The target, a nucleoside triphosphate pyrophosphohydrolase from Enterobacterales: MTQSTPLQRLLNIMKTLRDPQNGCPWDRKQTFATIAPYTLEETYEVLDAIERQDYADLRDELGDLLFQVVFYAQMGQEQGLFDFDEVCNAISDKLERRHPHIFGDADAAG

The starting design, a minibinder of 68 residues: SELSEAEVWREVDRMVKEYRREARRQGVSEEAFEKIVEVVRRMVRKKKGRVSLKIVRLMFEDQIALAQ

Predicted structure:
């Protein structure tokens, strides 16, 4: 067993919550469309925590926002569309392309 | 903030009246506006009134623009 990072722990929790046999009924029922409104709401809660300078709340609300991304990635994987690694790689590749003055040219393939 | 939860709810209710007029001016349906109100009220309820009224105002402005 490889070491479990905090992120891998969260990914495993999400997989467990949607387990067909033993998962949470509410989490198992969700779709991209039913999750989308929660994602928008959580964005405002992050902004609110920032405005109030409540950094304990900010940490918690960032966790809720991250969980939305993890939720989408789990559903994507279940449908053969993408997984969390692909989401991360897509944005990492884009950022490297857009900052060649930092990351250099094509030798830094990612 | 210095506002009590009850005071925050009164401010939110005042904003609902203000932004209903704005939503109508922009052609947003009453149904779409009521959904925006429910999202705002859910947030205020969850945080027991510990919310920035500046962010609440932003929520109304953004959601009305998106709903058109």
């Amino acid at each position: 067993m490889t070491q479990s990072t905090p992120l891998q722990r969260l990914l495993n929790i999400m997989k467990t919550l949607r387990d067909p046999q033993n998962g949470c009924p509410w989490d198992r029922k969700q779709t991209f469309a039913t999750i989308a409104p929660y994602t928008l709401e959580e964005t405002y809660e992050v902004l609110d925590a920032i405005e109030r300078q409540d950094y304990a709340d900010l940490r918690d609300e960032l966790g809720d926002l991250l969980f939305q991304v993890v939720f989408y990635a789990q559903m994507g994987q279940e449908q053969g569309l993408f997984d969390f690694d692909e989401v991360c790689n897509a944005i990492s590749d884009k950022l490297e392309r857009r900052h060649p003055h930092i990351f250099g040219d094509a030798d830094a393939a990612g | 903030s210095e506002l009590s939860e009850a005071e925050v709810w009164r401010e939110v209710d005042r904003m609902v009246k203000e932004y209903r007029r704005e939503a109508r001016r922009q052609g947003v349906s009453e149904e779409a506006f009521e959904k925006i109100v429910e999202v705002v009220r859910r947030m205020v309820r969850k945080k027991k009134g510990r919310v920035s009224l500046k962010i609440v105002r932003l929520m109304f402005e953004d959601q009305i623009a998106l709903a058109q």

The site was a mostly helical, strongly acidic surface of the target, lined by Glu41, Glu45, Asp48, Glu51, Asp54, Asp57 and Glu61. Among these lay Leu40, Tyr44 and Leu47, which offered nonpolar surface, and the positively charged Arg52. The binder faced it with its second helix, its third helix and the loop between them. Every structure and outcome described here was computed, and none came from an experiment.

The first variant had phenylalanine in place of Met43 and glutamate in place of Gln63. Methionine had rested against the target's Glu45 and Asp48, while glutamine had touched Leu40 and hydrogen-bonded to Tyr44. As far as predicted binding went, the pair was detrimental, and the starting design remained the running best. The variant could not be placed reliably on the target. An added negative charge may have been unwelcome on so acidic a surface, but the two effects could not be separated.

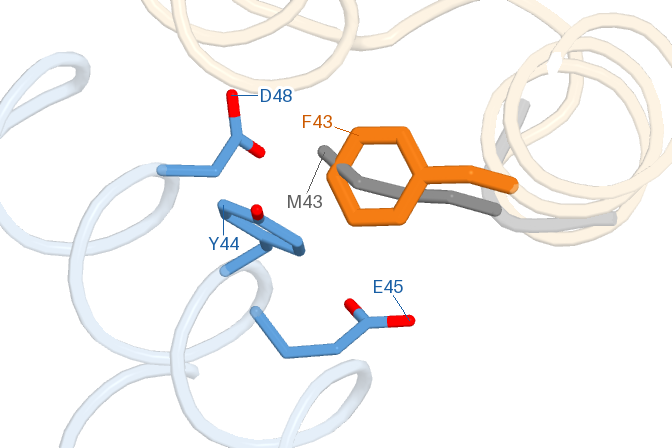
Phenylalanine in place of Met43 near the target's Tyr44, Glu45 and Asp48, with the old side chain gray, the new one orange and target residues blue. Dashes in these pictures mark polar contacts in a single prediction; the text counts only contacts that most of the models share.

Next came tyrosine in place of Val39, which had touched the target's Glu41, and arginine in place of Val51, a loop residue that only grazed its Asp48 and Arg52. Once this variant was considered, binding was expected to increase, and both mutations were carried forward. Tyr39 met the target's Tyr44, and Arg51 formed salt bridges with its Glu45 and Asp48. The binder's Leu58 and Asp62 also engaged Tyr44. A long cation can reach carboxylates that valine cannot, although the gain belonged to the pair.

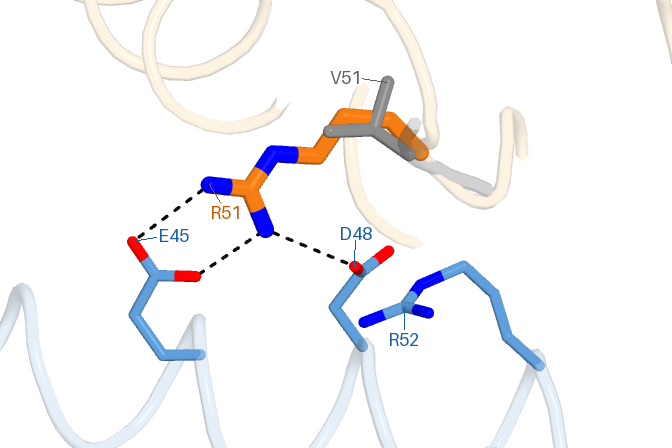
Arginine in place of Val51, with the target's Glu45, Asp48 and Arg52.

Methionine in place of Leu58 was then combined with phenylalanine in place of Asp62. Both original residues had lain against the target's Tyr44, the aspartate also hydrogen-bonding to it. This variant was predicted to lose a great deal of affinity, and its position on the target was uncertain. Phenylalanine cannot accept a hydrogen bond as aspartate does, which may have been part of the cost.

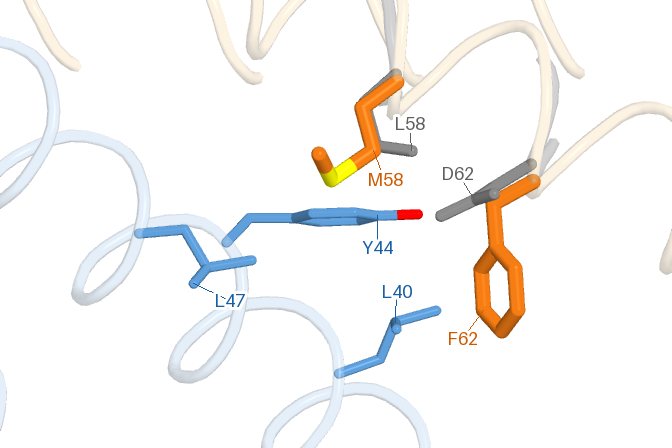
Phenylalanine in place of Asp62 and methionine in place of Leu58, with the target's Leu40, Tyr44 and Leu47.

On the second helix, isoleucine in place of Arg42 was tried with arginine in place of Lys46. The old residues had formed salt bridges with the target's Glu41 and Glu45, respectively. Following these mutations, modelled binding was sharply reduced. No dependable complex emerged. Isoleucine removed a positive charge, and arginine changed the shape of another, so either could have upset the pairing with the glutamates.

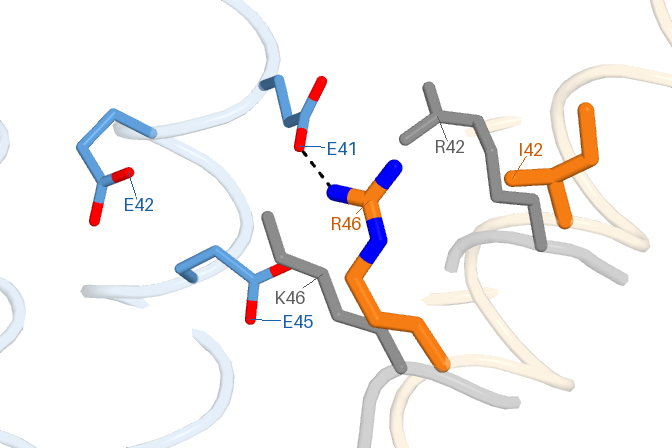
Arginine in place of Lys46 and isoleucine in place of Arg42, with the target's Glu41, Glu42 and Glu45.

Leucine in place of Ile55 altered a third-helix residue that had nestled among the target's Leu47, Asp48 and Glu51. With leucine introduced, the computed verdict was impairment. Of those neighbors it kept only Asp48. The binder's Leu58 and Asp62 also lost packing against the target's Tyr44, and its Arg50 lost a salt bridge to Asp54. Since the two side chains are isomers, the site apparently responded to shape, favoring a branch close to the backbone.

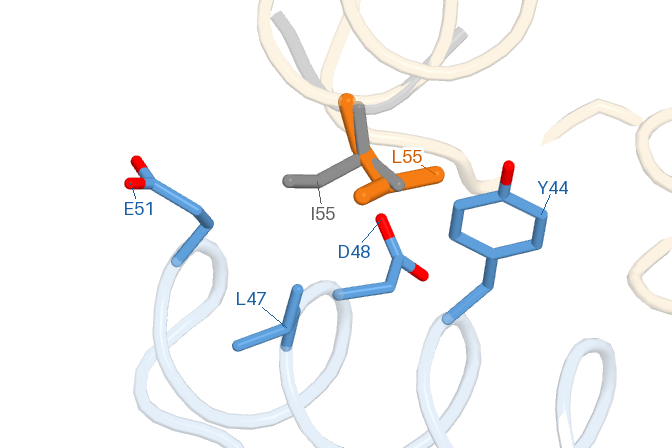
Leucine in place of Ile55, with the target's Tyr44, Leu47, Asp48 and Glu51.

Another variant carried isoleucine in place of Tyr39 and valine in place of Arg51, whose side chains had engaged the target's Tyr44 and its Glu45 and Asp48, respectively. After these mutations, the predicted affinity was lower. Ile39 touched the target's Glu41 instead, and Val51 made only glancing contact, while the binder's Leu58 and Asp62 lost packing against Tyr44. This roughly undid the earlier gain, again without showing which position mattered more.

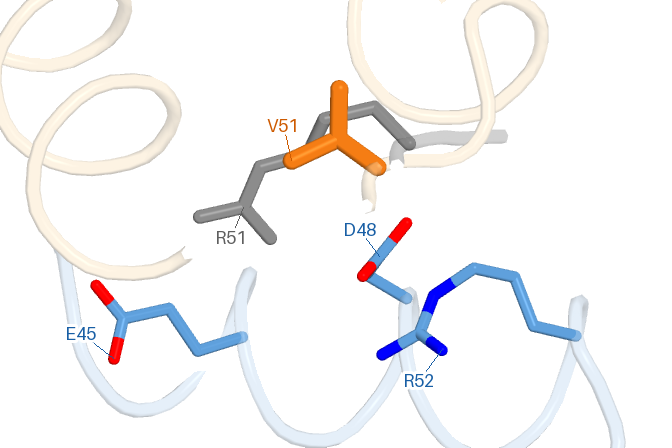
Valine in place of Arg51, with the target's Glu45, Asp48 and Arg52.

Glutamine in place of Leu58 and histidine in place of Asp62 changed the residues that had packed against the target's Tyr44 and, in the aspartate's case, hydrogen-bonded to it. For binding, the combination was predicted to be detrimental. The binding geometry was left unresolved. Glutamine probably made a poorer partner for an aromatic ring, and histidine may not have reproduced the aspartate's bond.

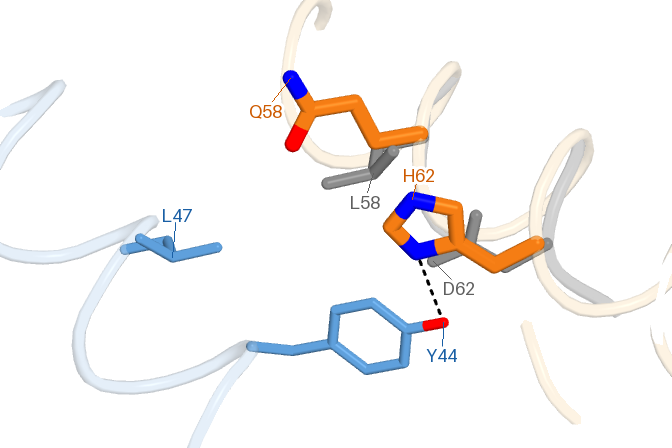
Histidine in place of Asp62 and glutamine in place of Leu58, with the target's Tyr44 and Leu47.

Threonine in place of Ser4, which had no lasting contact with the target, was paired with phenylalanine in place of Leu58, a neighbor of the target's Tyr44. Binding was expected to increase relative to the running best, and both mutations were kept. Phe58 touched the target's Leu47 as well as Tyr44, and the binder's Gln63 regained a hydrogen bond to Tyr44. Thr4 made no steady contact. Fuller coverage of the nonpolar patch by the ring was the likelier explanation, though it was not tested alone.

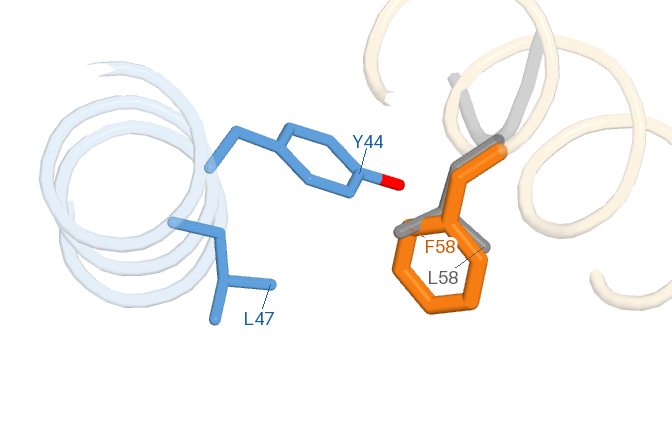
Phenylalanine in place of Leu58, with the target's Tyr44 and Leu47.

Glutamate in place of Leu66 altered a residue late in the third helix that had just brushed the target's Leu40. The variant lost affinity in the prediction. Glu66 found no stable partner, although the binder's Lys46 gained a salt bridge to the target's Glu41. The contacts did little to explain the result, but longer-range repulsion from the acidic site was a possibility.

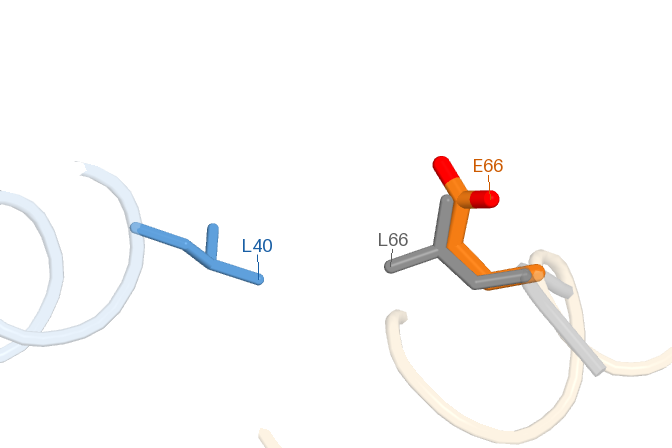
Glutamate in place of Leu66, with the target's Leu40.

Tryptophan in place of Met43 was tried alone, at a position that by then touched the target's Glu41, Tyr44 and Glu45. Following this mutation, predicted binding was enhanced, and the variant became the running best. Trp43 kept those neighbors, reached Asp48 and hydrogen-bonded to Glu45. The binder's Lys46 and Lys47 gained salt bridges to the target's Glu41 and Glu45, respectively, while its Arg42 lost one to Glu41. The indole probably suited this spot because it joined a broad packing surface to an NH group able to bond with a carboxylate.

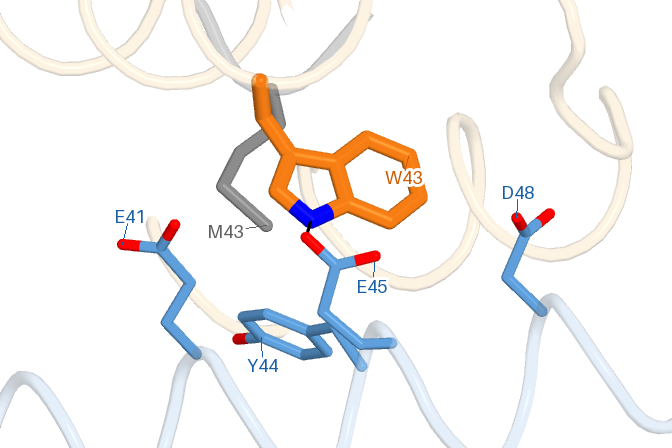
Tryptophan in place of Met43, with the target's Glu41, Tyr44, Glu45 and Asp48.

Tryptophan in place of Tyr39 followed, where the tyrosine now only skimmed the target's Glu41 and Tyr44. With this mutation introduced, the modelled verdict was severe impairment. Trp39 actually made fuller contact with both residues, so the contacts did not account for the loss. A second indole, one helical turn from the binder's Trp43, may have been hard to accommodate.

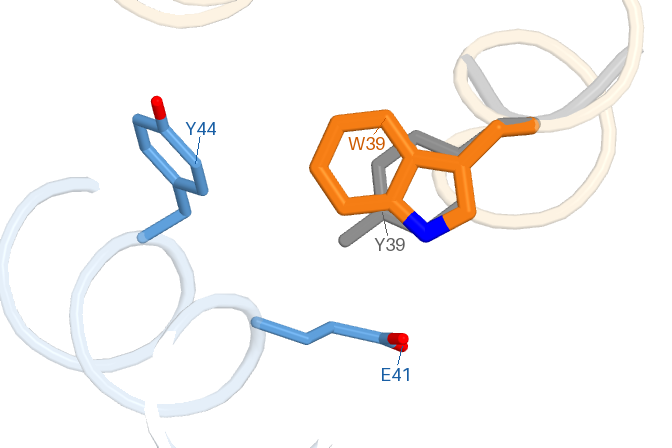
Tryptophan in place of Tyr39, with the target's Glu41 and Tyr44.

Methionine in place of Phe58 and alanine in place of Asp62 replaced a ring and a hydrogen-bonding partner that had both lain against the target's Tyr44. Afterward, the computed affinity was much lower. Met58 touched the target's Leu47 instead, and Ala62 scarcely reached Tyr44. The binder's Lys47 also lost its salt bridges to the target's Glu45 and Glu61. Loosening the hold on the tyrosine seemed to disturb other parts of the interface.

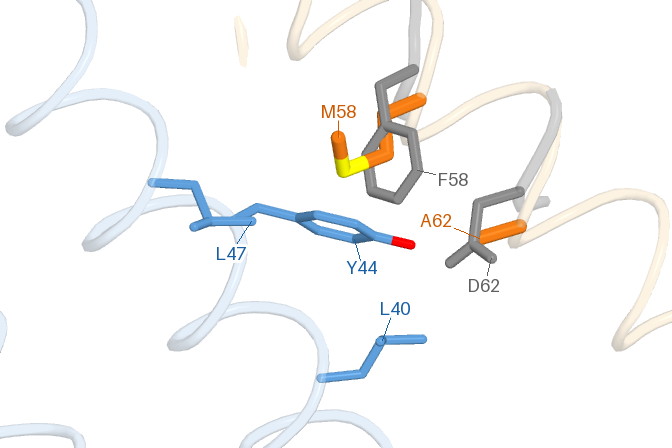
Alanine in place of Asp62 and methionine in place of Phe58, with the target's Leu40, Tyr44 and Leu47.

Tyrosine in place of Ser52 came with asparagine in place of Lys54. Both old residues had touched the target's Glu51, the lysine through a salt bridge, and the serine had also made a backbone hydrogen bond to its Asp48. As far as predicted binding went, the pair was highly detrimental. No trustworthy arrangement was found. A bulky ring may have crowded the closely fitted loop, and neutral asparagine could not replace the ion pair.

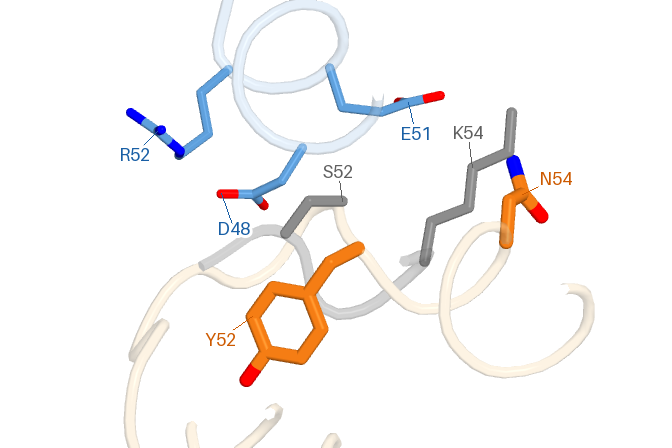
Tyrosine in place of Ser52 and asparagine in place of Lys54, with the target's Asp48, Glu51 and Arg52.

Phenylalanine in place of Trp43 was combined with valine in place of Arg51. Both original side chains had engaged the target's Glu45 and Asp48, and tryptophan had also covered Glu41 and Tyr44. Once this variant was considered, binding was expected to fall far below the running best. Phe43 retained only packing against Tyr44 and Glu45, and Val51 hardly met the target. Neither could donate a side-chain hydrogen bond, which probably left the carboxylates poorly matched.

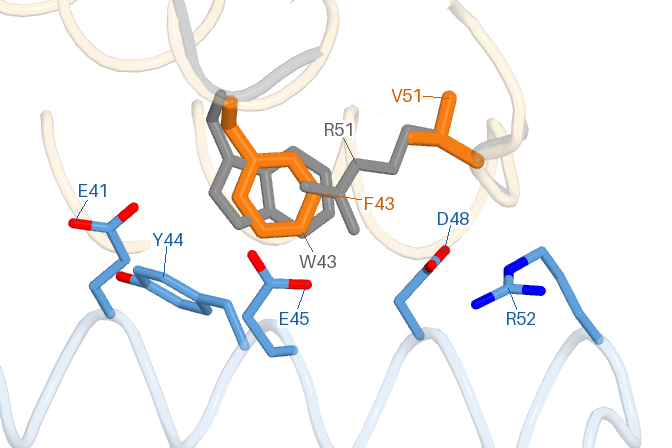
Phenylalanine in place of Trp43 and valine in place of Arg51, with the target's Glu41, Tyr44, Glu45, Asp48 and Arg52.

Isoleucine in place of Tyr39, a light contact of the target's Glu41 and Tyr44, was tried with leucine in place of Arg50. That arginine had formed a salt bridge with the target's Asp54 while lying near its like-charged Arg52. The variant was predicted to lose much of its affinity, and could not be positioned with confidence. Any relief from repulsion was perhaps outweighed by the lost salt bridge, the change at position 39, or both.

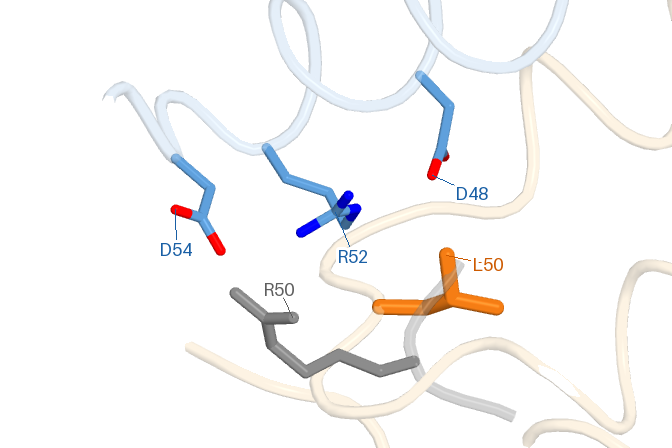
Leucine in place of Arg50, superimposed on the earlier design's pose, with the target's Asp48, Arg52 and Asp54.

Tyrosine in place of Lys46 and tryptophan in place of Met59 changed residues that had, respectively, formed a salt bridge with the target's Glu41 and leaned against its Tyr44. Following these mutations, computed binding was greatly reduced. The model settled on no clear binding mode. Lost charge and added bulk beside the target's tyrosine were both plausible causes.

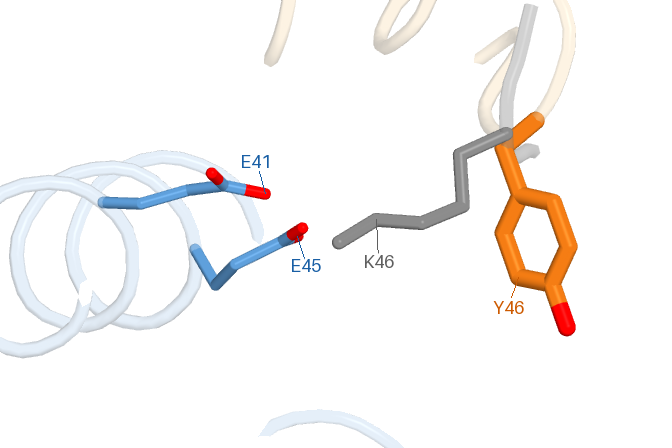
Tyrosine in place of Lys46, superimposed on the earlier design's pose, with the target's Glu41 and Glu45.

Histidine in place of Lys47 changed a residue that had formed salt bridges with the target's Glu45, Asp57 and Glu61, close to its Arg52. With histidine introduced, the predicted verdict was a large impairment. His47 only grazed Glu45 and Asp57. Being shorter and mostly uncharged at neutral pH, it presumably could not serve this cluster of acids as lysine had.

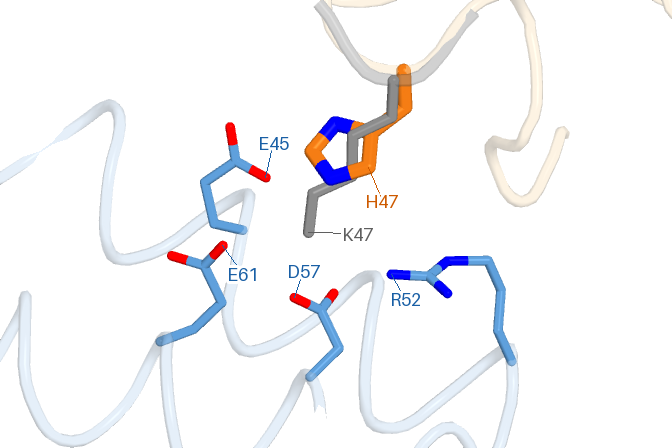
Histidine in place of Lys47, with the target's Glu45, Arg52, Asp57 and Glu61.

Arginine in place of Lys46 was joined by arginine in place of Lys54. The lysines had formed salt bridges with the target's Glu41 and Glu51, respectively. After these mutations, the expected affinity was far lower. With no reliable structure, no contacts could explain the loss. Charge was conserved, so the size or geometry of the guanidinium group may have mattered at one or both positions.

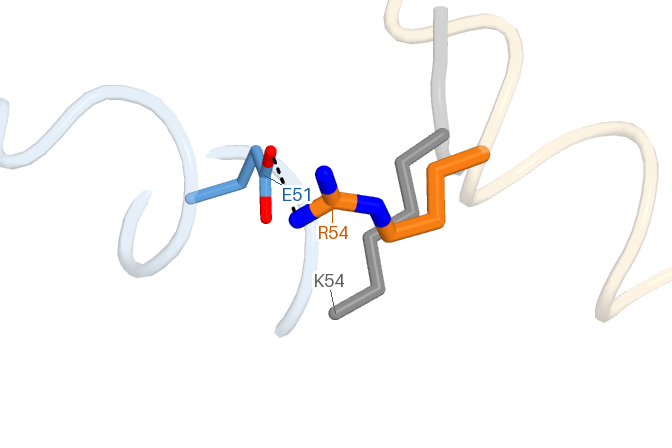
Arginine in place of Lys54, with the target's Glu51.

The best design overall was the one that emerged with tryptophan in place of Met43. It also carried threonine in place of Ser4, tyrosine in place of Val39, arginine in place of Val51 and phenylalanine in place of Leu58. Its interface was modelled with confidence, and it was predicted to bind far better than the starting design.

Its sequence: SELTEAEVWREVDRMVKEYRREARRQGVSEEAFEKIVEYVRRWVRKKKGRRSLKIVRFMFEDQIALAQ

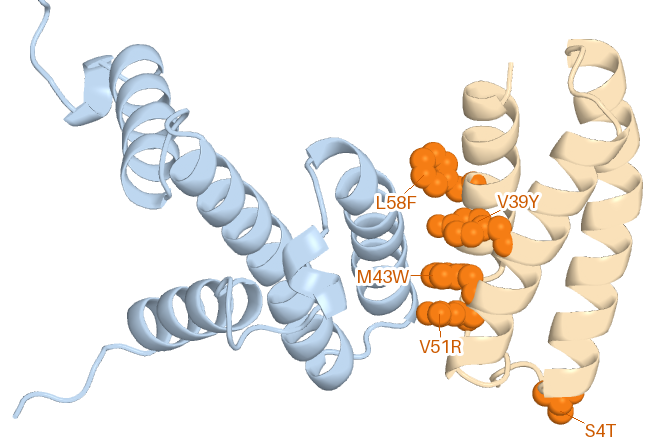
The final complex, with the target pale blue, the binder pale orange and the side chains that differ from the start shown as orange spheres.

Taken together, the predictions favored a binder that met the target's acids with well-placed positive charges and surrounded its Tyr44. The clearest preferences, from single mutations, were for tryptophan at binder position 43, packing and hydrogen-bonding against the target's Glu45; lysine at 47, reaching Glu45, Asp57 and Glu61; and isoleucine at 55, fitted among Leu47, Asp48 and Glu51. Paired mutations supported, less directly, lysines at 46 and 54, arginines at 50 and 51, and a small serine at 52. Around the target's Tyr44, they favored phenylalanine at 58, methionine at 59 and hydrogen-bonding aspartate and glutamine at 62 and 63.

The predictions disfavored removing those positive charges, adding glutamate late in the third helix, and enlarging Tyr39 to tryptophan. Even conservative exchanges, leucine for Ile55 or arginine for both Lys46 and Lys54, lowered predicted binding, suggesting that this target asked for a particular shape as well as complementary charge.